# Reading a nanobody interface on GFA

The binder covers a mixed surface of loops, strands and short helices, where charged side chains lie beside aromatic and aliphatic ones. This surface belongs to a putative glutathione-dependent formaldehyde-activating enzyme (GFA) from Betaproteobacteria. All structures and binding effects here are computed, and none has been measured.

Target sequence: MLTGGCLCGAVRYRFTGTPSRVSYCHCSQCRRFTGAPVFAAALVARETLVVEGEPREYRSSRHGIRQFCGTCGSSLFFAFDTRADQIEILLGTLDDAADVVPTFHGFDAARIPWFDVKDDLPRHAAMP

Starting nanobody, the initial lead: EVQLVESGGGQVETGGSLRLSCQASGSVDEIDLMAWFRQRPGKEREFVATINLDDDFTTYGSSVKGRFTISRDNAKSTVYLQMNSLKPEDTAVYYCYAFISYSQSWGQGTQVTVSS

This is the structural model for those sequences.
């Protein structure tokens, strides 16, 4: 079981099970959502996630919904409304992220050139 | 399921212009964004431009910014790439791309050749 939350503690979560995917995303929407040079998240079954508190929502695309803490601004989750069974948890909001390790880079074609993680992971121009 | 068909490729002199089209069909209401990628001879496929179909926000690869413009015609489910001030290094197969909620679709590609 893994736990996490926003900076101020107003939104907390826990989840069980194993993420079906853990990855980096370099696309511009993900970078703007986090305010960081890269987005990193774990894709989990929504039924395994329990959230306490009320994150705010922003519809960032036709089907994409980004959730964040309305008090402190922490970016927490991303989901598609066409995939109600899944949700992404931003790795930077985990209490302990040491064993939740990305396995590939998505949208590497949009990566900021000065930001380059030293790894040998697969890099996809868009998605694998 | 989404199908993408590119058109508008061809041969052009350095400094010239071309306009590529990509028509989407099938479950087009599921598409979140469309994009153009290209593959130059002997190179990996690289990003050219994207357009978010919700608000028309666009981004561009650094090598094409200021020269290429991505746009769309929502009524026809068509995305365009206007390519101006073409250079020999723009010679590539250009691929249309659609992102669909953790899935994707690619077109077959259209050849653009820029001669000296």
């Amino acid at each position: 079981m893994l736990t996490g939350g926003c900076l101020c503690g107003a939104v907390r979560y826990r989840f069980t099970g194993t993420p079906s995917r853990v990855s980096y995303c370099h696309c511009s929407q993900c970078r703007r959502f986090t305010g960081a040079p890269v987005f990193a998240a774990a894709l989990v079954a929504r039924e395994t996630l329990v959230v306490e508190g009320e994150p705010r929502e922003y519809r960032s695309s036709r089907h994409g919904i980004r959730q964040f803490c309305g008090t402190c601004g922490s970016s927490l989750f991303f989901a598609f409304d066409t995939r109600a069974d899944q949700i992404e948890i931003l790795l930077g909001t985990l209490d302990d992220a040491a064993d939740v390790v990305p396995t590939f880079h998505g949208f590497d074609a949009a990566r900021i050139p000065w930001f380059d993680v030293k790894d040998d992971l697969p890099r996809h121009a868009a998605m694998p | 399921e989404v199908q993408l068909v590119e058109s508008g490729g061809g041969q052009v002199e350095t400094g010239g212009s071309l306009r590529l089209s990509c028509q989407a069909s099938g479950s087009v209401d599921e598409i979140d964004l469309m994009a153009w990628f290209r593959q130059r001879p002997g190179k990996e496929r690289e990003f050219v431009a994207t357009i978010n179909l919700d608000d028309d926000f666009t981004t561009y690869g650094s090598s094409v910014k200021g020269r290429f413009t991505i746009s769309r015609d929502n009524a026809k489910s068509t995305v365009y790439l206007q390519m101006n001030s073409l250079k020999p290094e723009d010679t590539a197969v250009y691929y249309c791309y659609a992102f669909i909620s953790y899935s994707q679709s690619w077109g077959q590609g259209t050849q653009v050749t820029v001669s000296s």

Numbering is sequential along each chain, and mutations always refer to the binder.

## L53I

Would you expect L53I to help the binder engage GFA?

Prediction: No, engagement seems unaffected. In CDR2, isoleucine rests against target R62 just as its isomer leucine does. L53 stays.

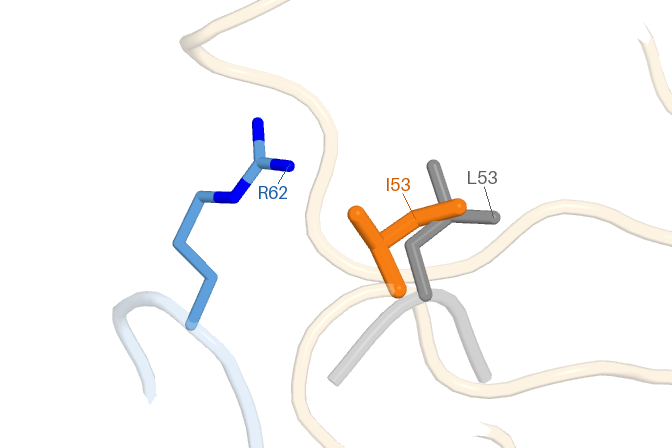
L53I beside target R62, with old side chains gray, new ones orange and target residues blue. Only one of the repeated predictions is pictured each time, with dashes for its possible hydrogen bonds; the description keeps to bonds found in a majority of the models.

## D29N+T59S+Y97K

Does D29N+T59S+Y97K compromise binding relative to the current lead?

Prediction: Yes, severely. In the lead, D29 (CDR1) hydrogen-bonds through its backbone to target R62 and H63, T59 (CDR2) grazes target S28, and Y97 (CDR3) lies against target A126. The variant has no reliable placement, and no single mutation can be blamed.

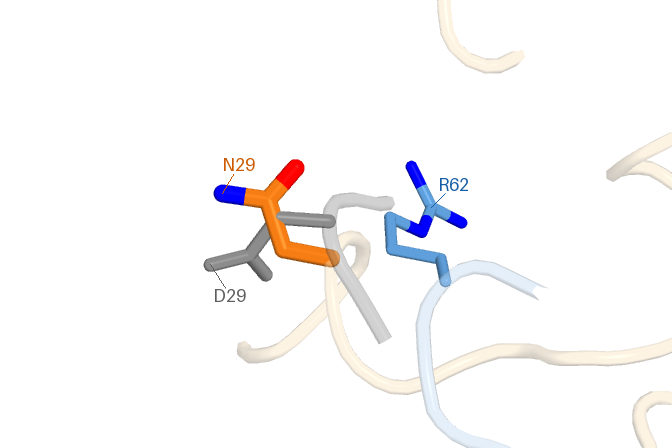
D29N beside target R62.

## Q104F

Is the Q104F variant a stronger binder?

Prediction: No, it is much weaker. Q104 in CDR3 hydrogen-bonds to the backbone of target M127 and P128. Phenylalanine adds bulk and cannot make those bonds, which may explain why no dependable bound structure emerges.

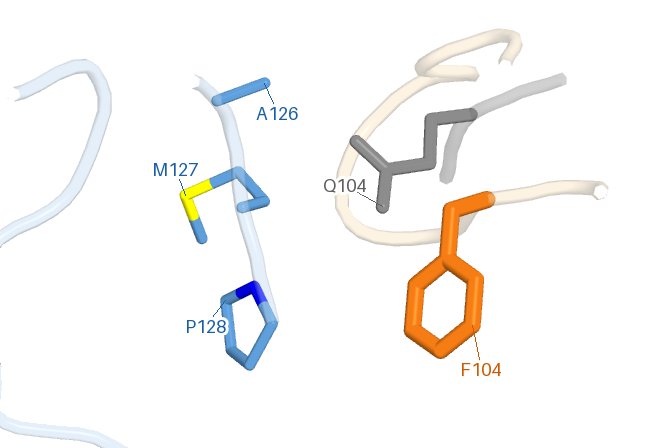
Q104F with target A126, M127 and P128.

## S101F

Would you expect S101F to improve engagement?

Prediction: No, it seems unchanged. This CDR3 position keeps touching target F80 and trades a hydrogen bond to target T82 for packing against T82 and R83. Binder D29 also loses its bond to target R62. Gains and losses may cancel, and S101 stays.

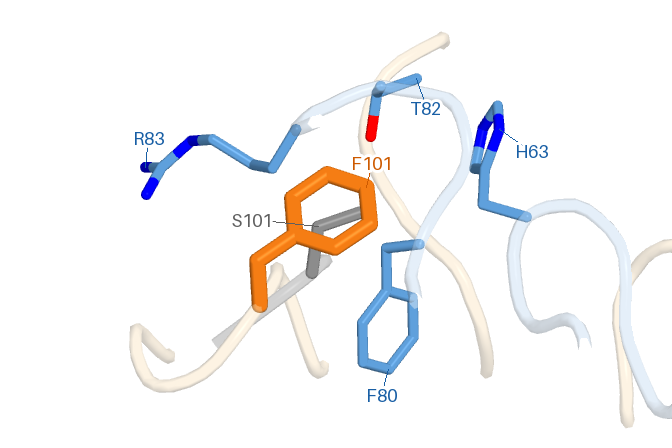
S101F with target H63, F80, T82 and R83.

## E30G+I31L+D32L

Does E30G+I31L+D32L compromise binding?

Prediction: Yes, badly, leaving the binder's position uncertain. Within CDR1, E30 only brushes the target, I31's backbone bonds to target R62, and D32 bonds to target S61 and the backbone of R62 and H63. Losing D32's carboxylate is a plausible cause, though this step cannot isolate it.

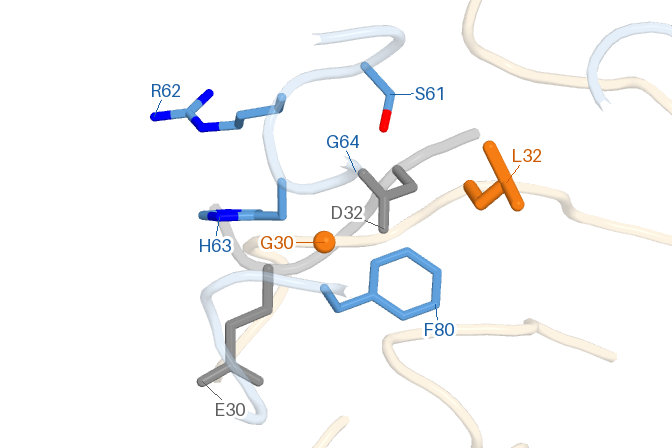
D32L and E30G with target S61, R62, H63, G64 and F80.

## F99V

Is the F99V variant a stronger binder?

Prediction: Yes, stronger. F99 in CDR3 presses on target F80, F107 and M127, whereas valine just skims the two rings. Binder Y102 gains a bond to target F80's backbone and contact with Q86, although binder D29 loses its bond to target R62. The smaller side chain may let CDR3 settle better. F99V joins the lead.

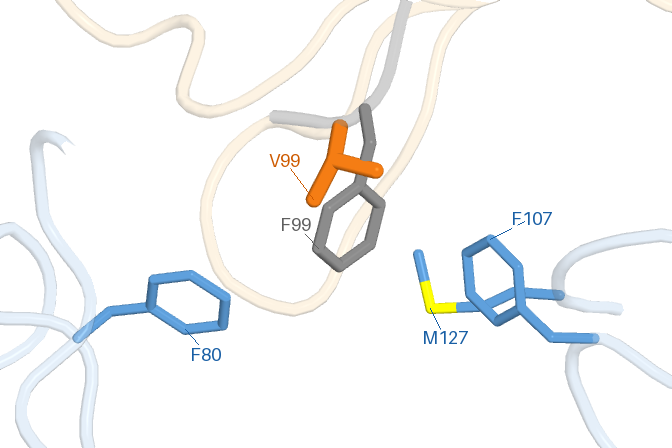
F99V with target F80, F107 and M127.

## N52D+S101G+S103N

Would you expect N52D+S101G+S103N to help engagement?

Prediction: No, it should hinder it greatly. In the lead, N52 (CDR2) bonds to target S60's backbone, S101 bonds to target T82, and S103 (CDR3) hardly reaches target M127. The variant cannot be placed with confidence. Replacing an amide donor or loosening CDR3 with glycine could each contribute.

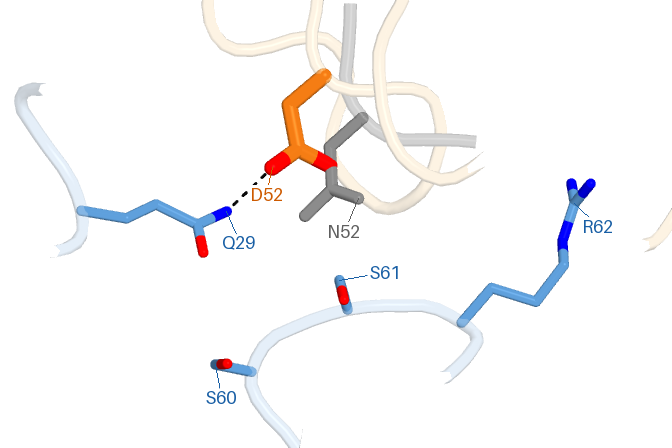
N52D with target Q29, S60, S61 and R62.

## Y102H

Does Y102H compromise binding relative to the current lead?

Prediction: Yes, it does. Y102 in CDR3 nestles among target L43, F80, R83, Q86 and E88. Histidine gains a backbone bond to target R21 but loses the R83 contact and the bond to F80. Its smaller, more polar ring probably fills this site less well.

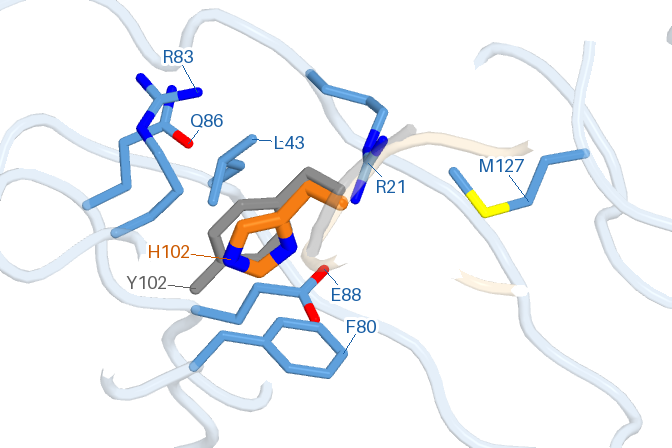
Y102H with target R21, L43, F80, R83, Q86 and E88.

## Q104L

Is the Q104L variant a stronger binder?

Prediction: No, it is weaker. Leucine touches target A126 and M127 but gives up glutamine's bonds to the target backbone. As with phenylalanine, hydrophobic bulk seems a poor substitute here.

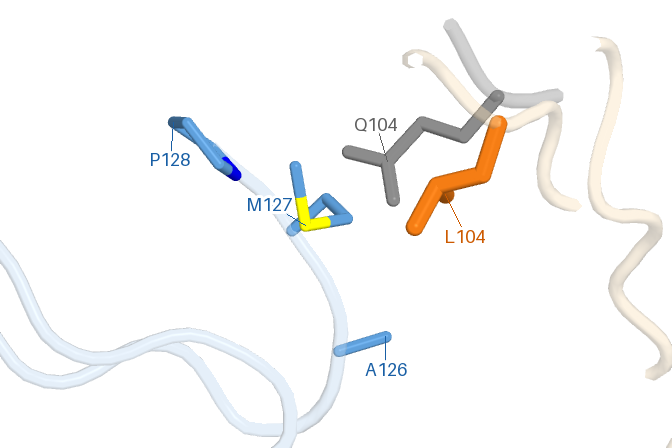
Q104L with target A126, M127 and P128.

## L53F

Would you expect L53F to help engagement?

Prediction: No, it should hinder it. Phenylalanine leans on target R62 as leucine does, and binder D29 even regains its bond to R62. The contacts do not explain the decline.

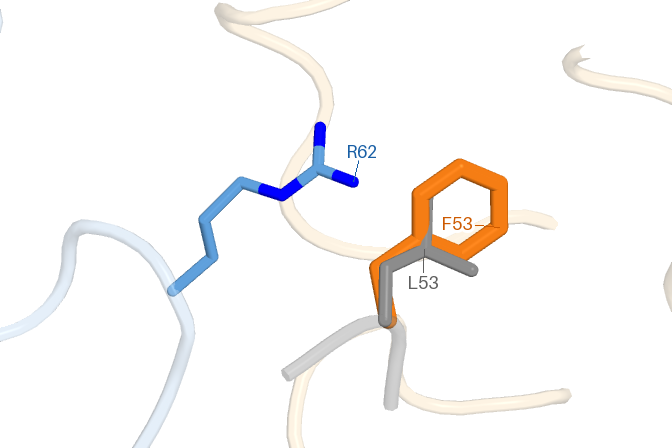
L53F beside target R62.

## L33M+Y102W+Q104G

Does L33M+Y102W+Q104G compromise binding?

Prediction: No, it is a large improvement. M33 in CDR1 reaches target Q29, where leucine had no lasting contact. W102 keeps tyrosine's packing partners, adds target A79 and I87, and bonds to E88 and, through its backbone, R21, in place of the bond to F80. G104 gives up glutamine's contacts, so those are dispensable in this setting.

Elsewhere, binder F37 gains target F107 and A109, and binder N52 bonds to target Q29. The broad indole is a likely contributor, but credit belongs to the set. All three mutations are carried forward.

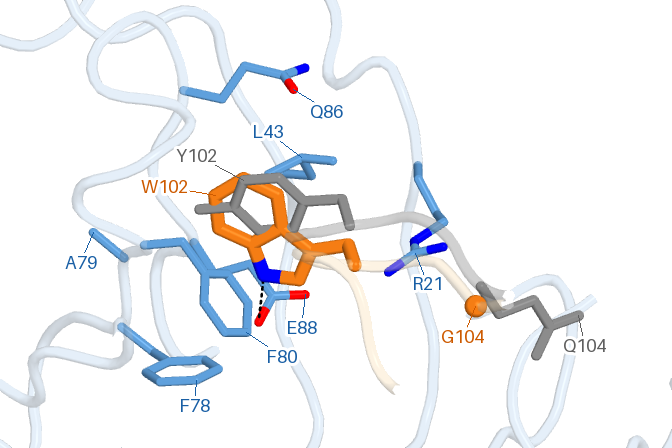
Y102W and Q104G with target R21, L43, F78, A79, F80, Q86 and E88.

## E30S+W102V+S103N

Is the E30S+W102V+S103N variant a stronger binder?

Prediction: No, it is far weaker. Positions 30 and 103 contact little before or after. V102 retains target R21, L43 and F80 but loses A79, R83, Q86, I87 and E88, making the missing ring the likeliest cause.

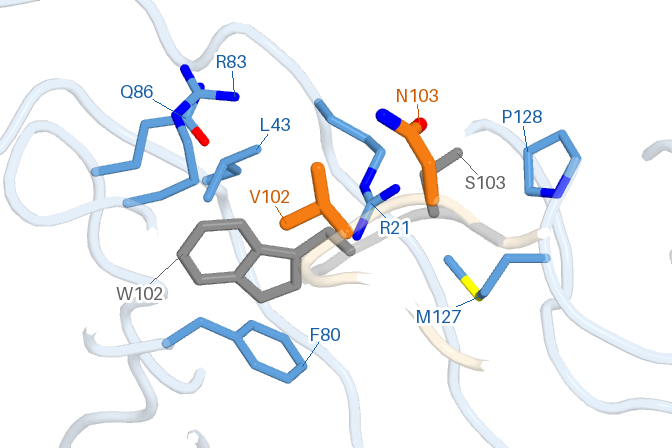
W102V and S103N with target R21, L43, F80, R83, Q86, M127 and P128.

## D32R+F57G+W102F

Would you expect D32R+F57G+W102F to help engagement?

Prediction: No, it should hinder it sharply. Binder R32 loses aspartate's bonds to the target's S61–G64 loop and puts positive charge near target R66. F102 covers less than tryptophan and cannot bond to target E88, while G57 in CDR2 removes a faint contact with target R32. The binder shifts, pulling F37 off target F107 and A109. Charge repulsion and lost packing may both matter.

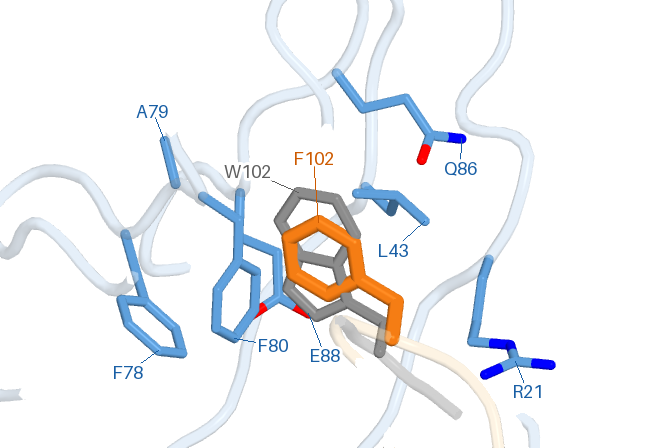
W102F with target R21, L43, F78, A79, F80, Q86 and E88.

## Y97W

Does Y97W compromise binding relative to the current lead?

Prediction: Yes, heavily. Tryptophan keeps target F107 and A126 but replaces tyrosine's bond to the M127 backbone with packing. Binder W102 also loses target I87. Despite new contacts from binder E30, M33 and D54, the hydroxyl or the smaller ring seems to matter more.

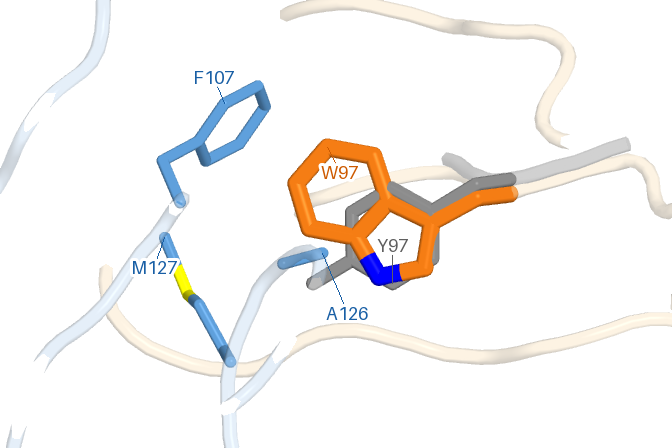
Y97W with target F107, A126 and M127.

## L53M

Is the L53M variant a stronger binder?

Prediction: Yes, stronger. Position 53 exchanges packing on target R62 for a hydrogen bond from its own backbone. Binder D29 and D54 also gain bonds to R62, and binder F57 meets target Q29. Flexible, unbranched methionine may let CDR2 seat itself in a way leucine, isoleucine and phenylalanine do not. L53M is kept.

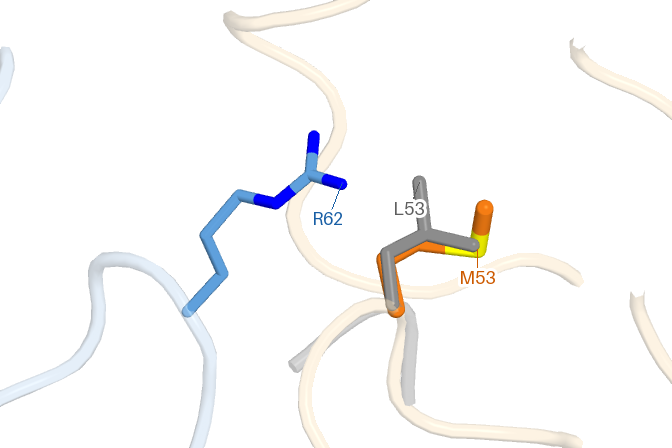
L53M beside target R62.

## What this target wants

The best design carries L33M+L53M+F99V+Y102W+Q104G. It is predicted to bind far better than the start, with a confidently modelled interface.

Final sequence: EVQLVESGGGQVETGGSLRLSCQASGSVDEIDMMAWFRQRPGKEREFVATINMDDDFTTYGSSVKGRFTISRDNAKSTVYLQMNSLKPEDTAVYYCYAVISWSGSWGQGTQVTVSS

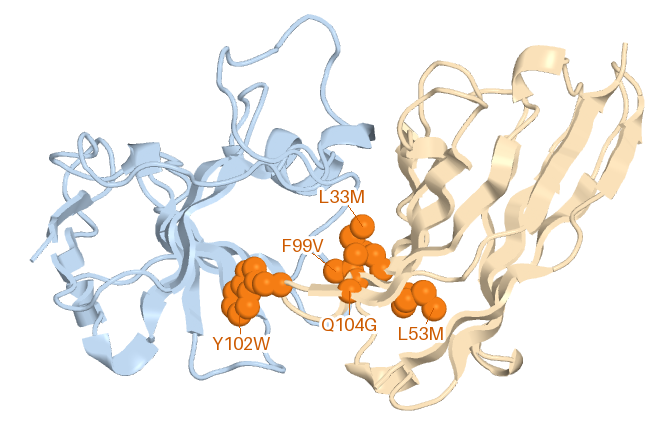
The final complex, with the target pale blue, the binder pale orange and changed side chains as orange spheres.

At the target's S60–G64 loop, the predictions favor hydrogen bonding: D32 and N52 as polar partners, backbone bonds from CDR1, and flexible methionine at 53. Around target L43, F80 and E88, they favor a large aromatic at binder 102, with tryptophan in the best combination and compact valine nearby at 99. Framework F37, F47 and W106 cover the target's nonpolar A109, A110, A125 and A126, while tyrosine at 97 bonds to the backbone of target M127.

The predictions argue against phenylalanine at 53, tryptophan at 97, histidine at 102 and hydrophobic bulk at 104. Combined mutations also suggest avoiding leucine or arginine at 32 and valine or phenylalanine at 102, though none of these is tested alone.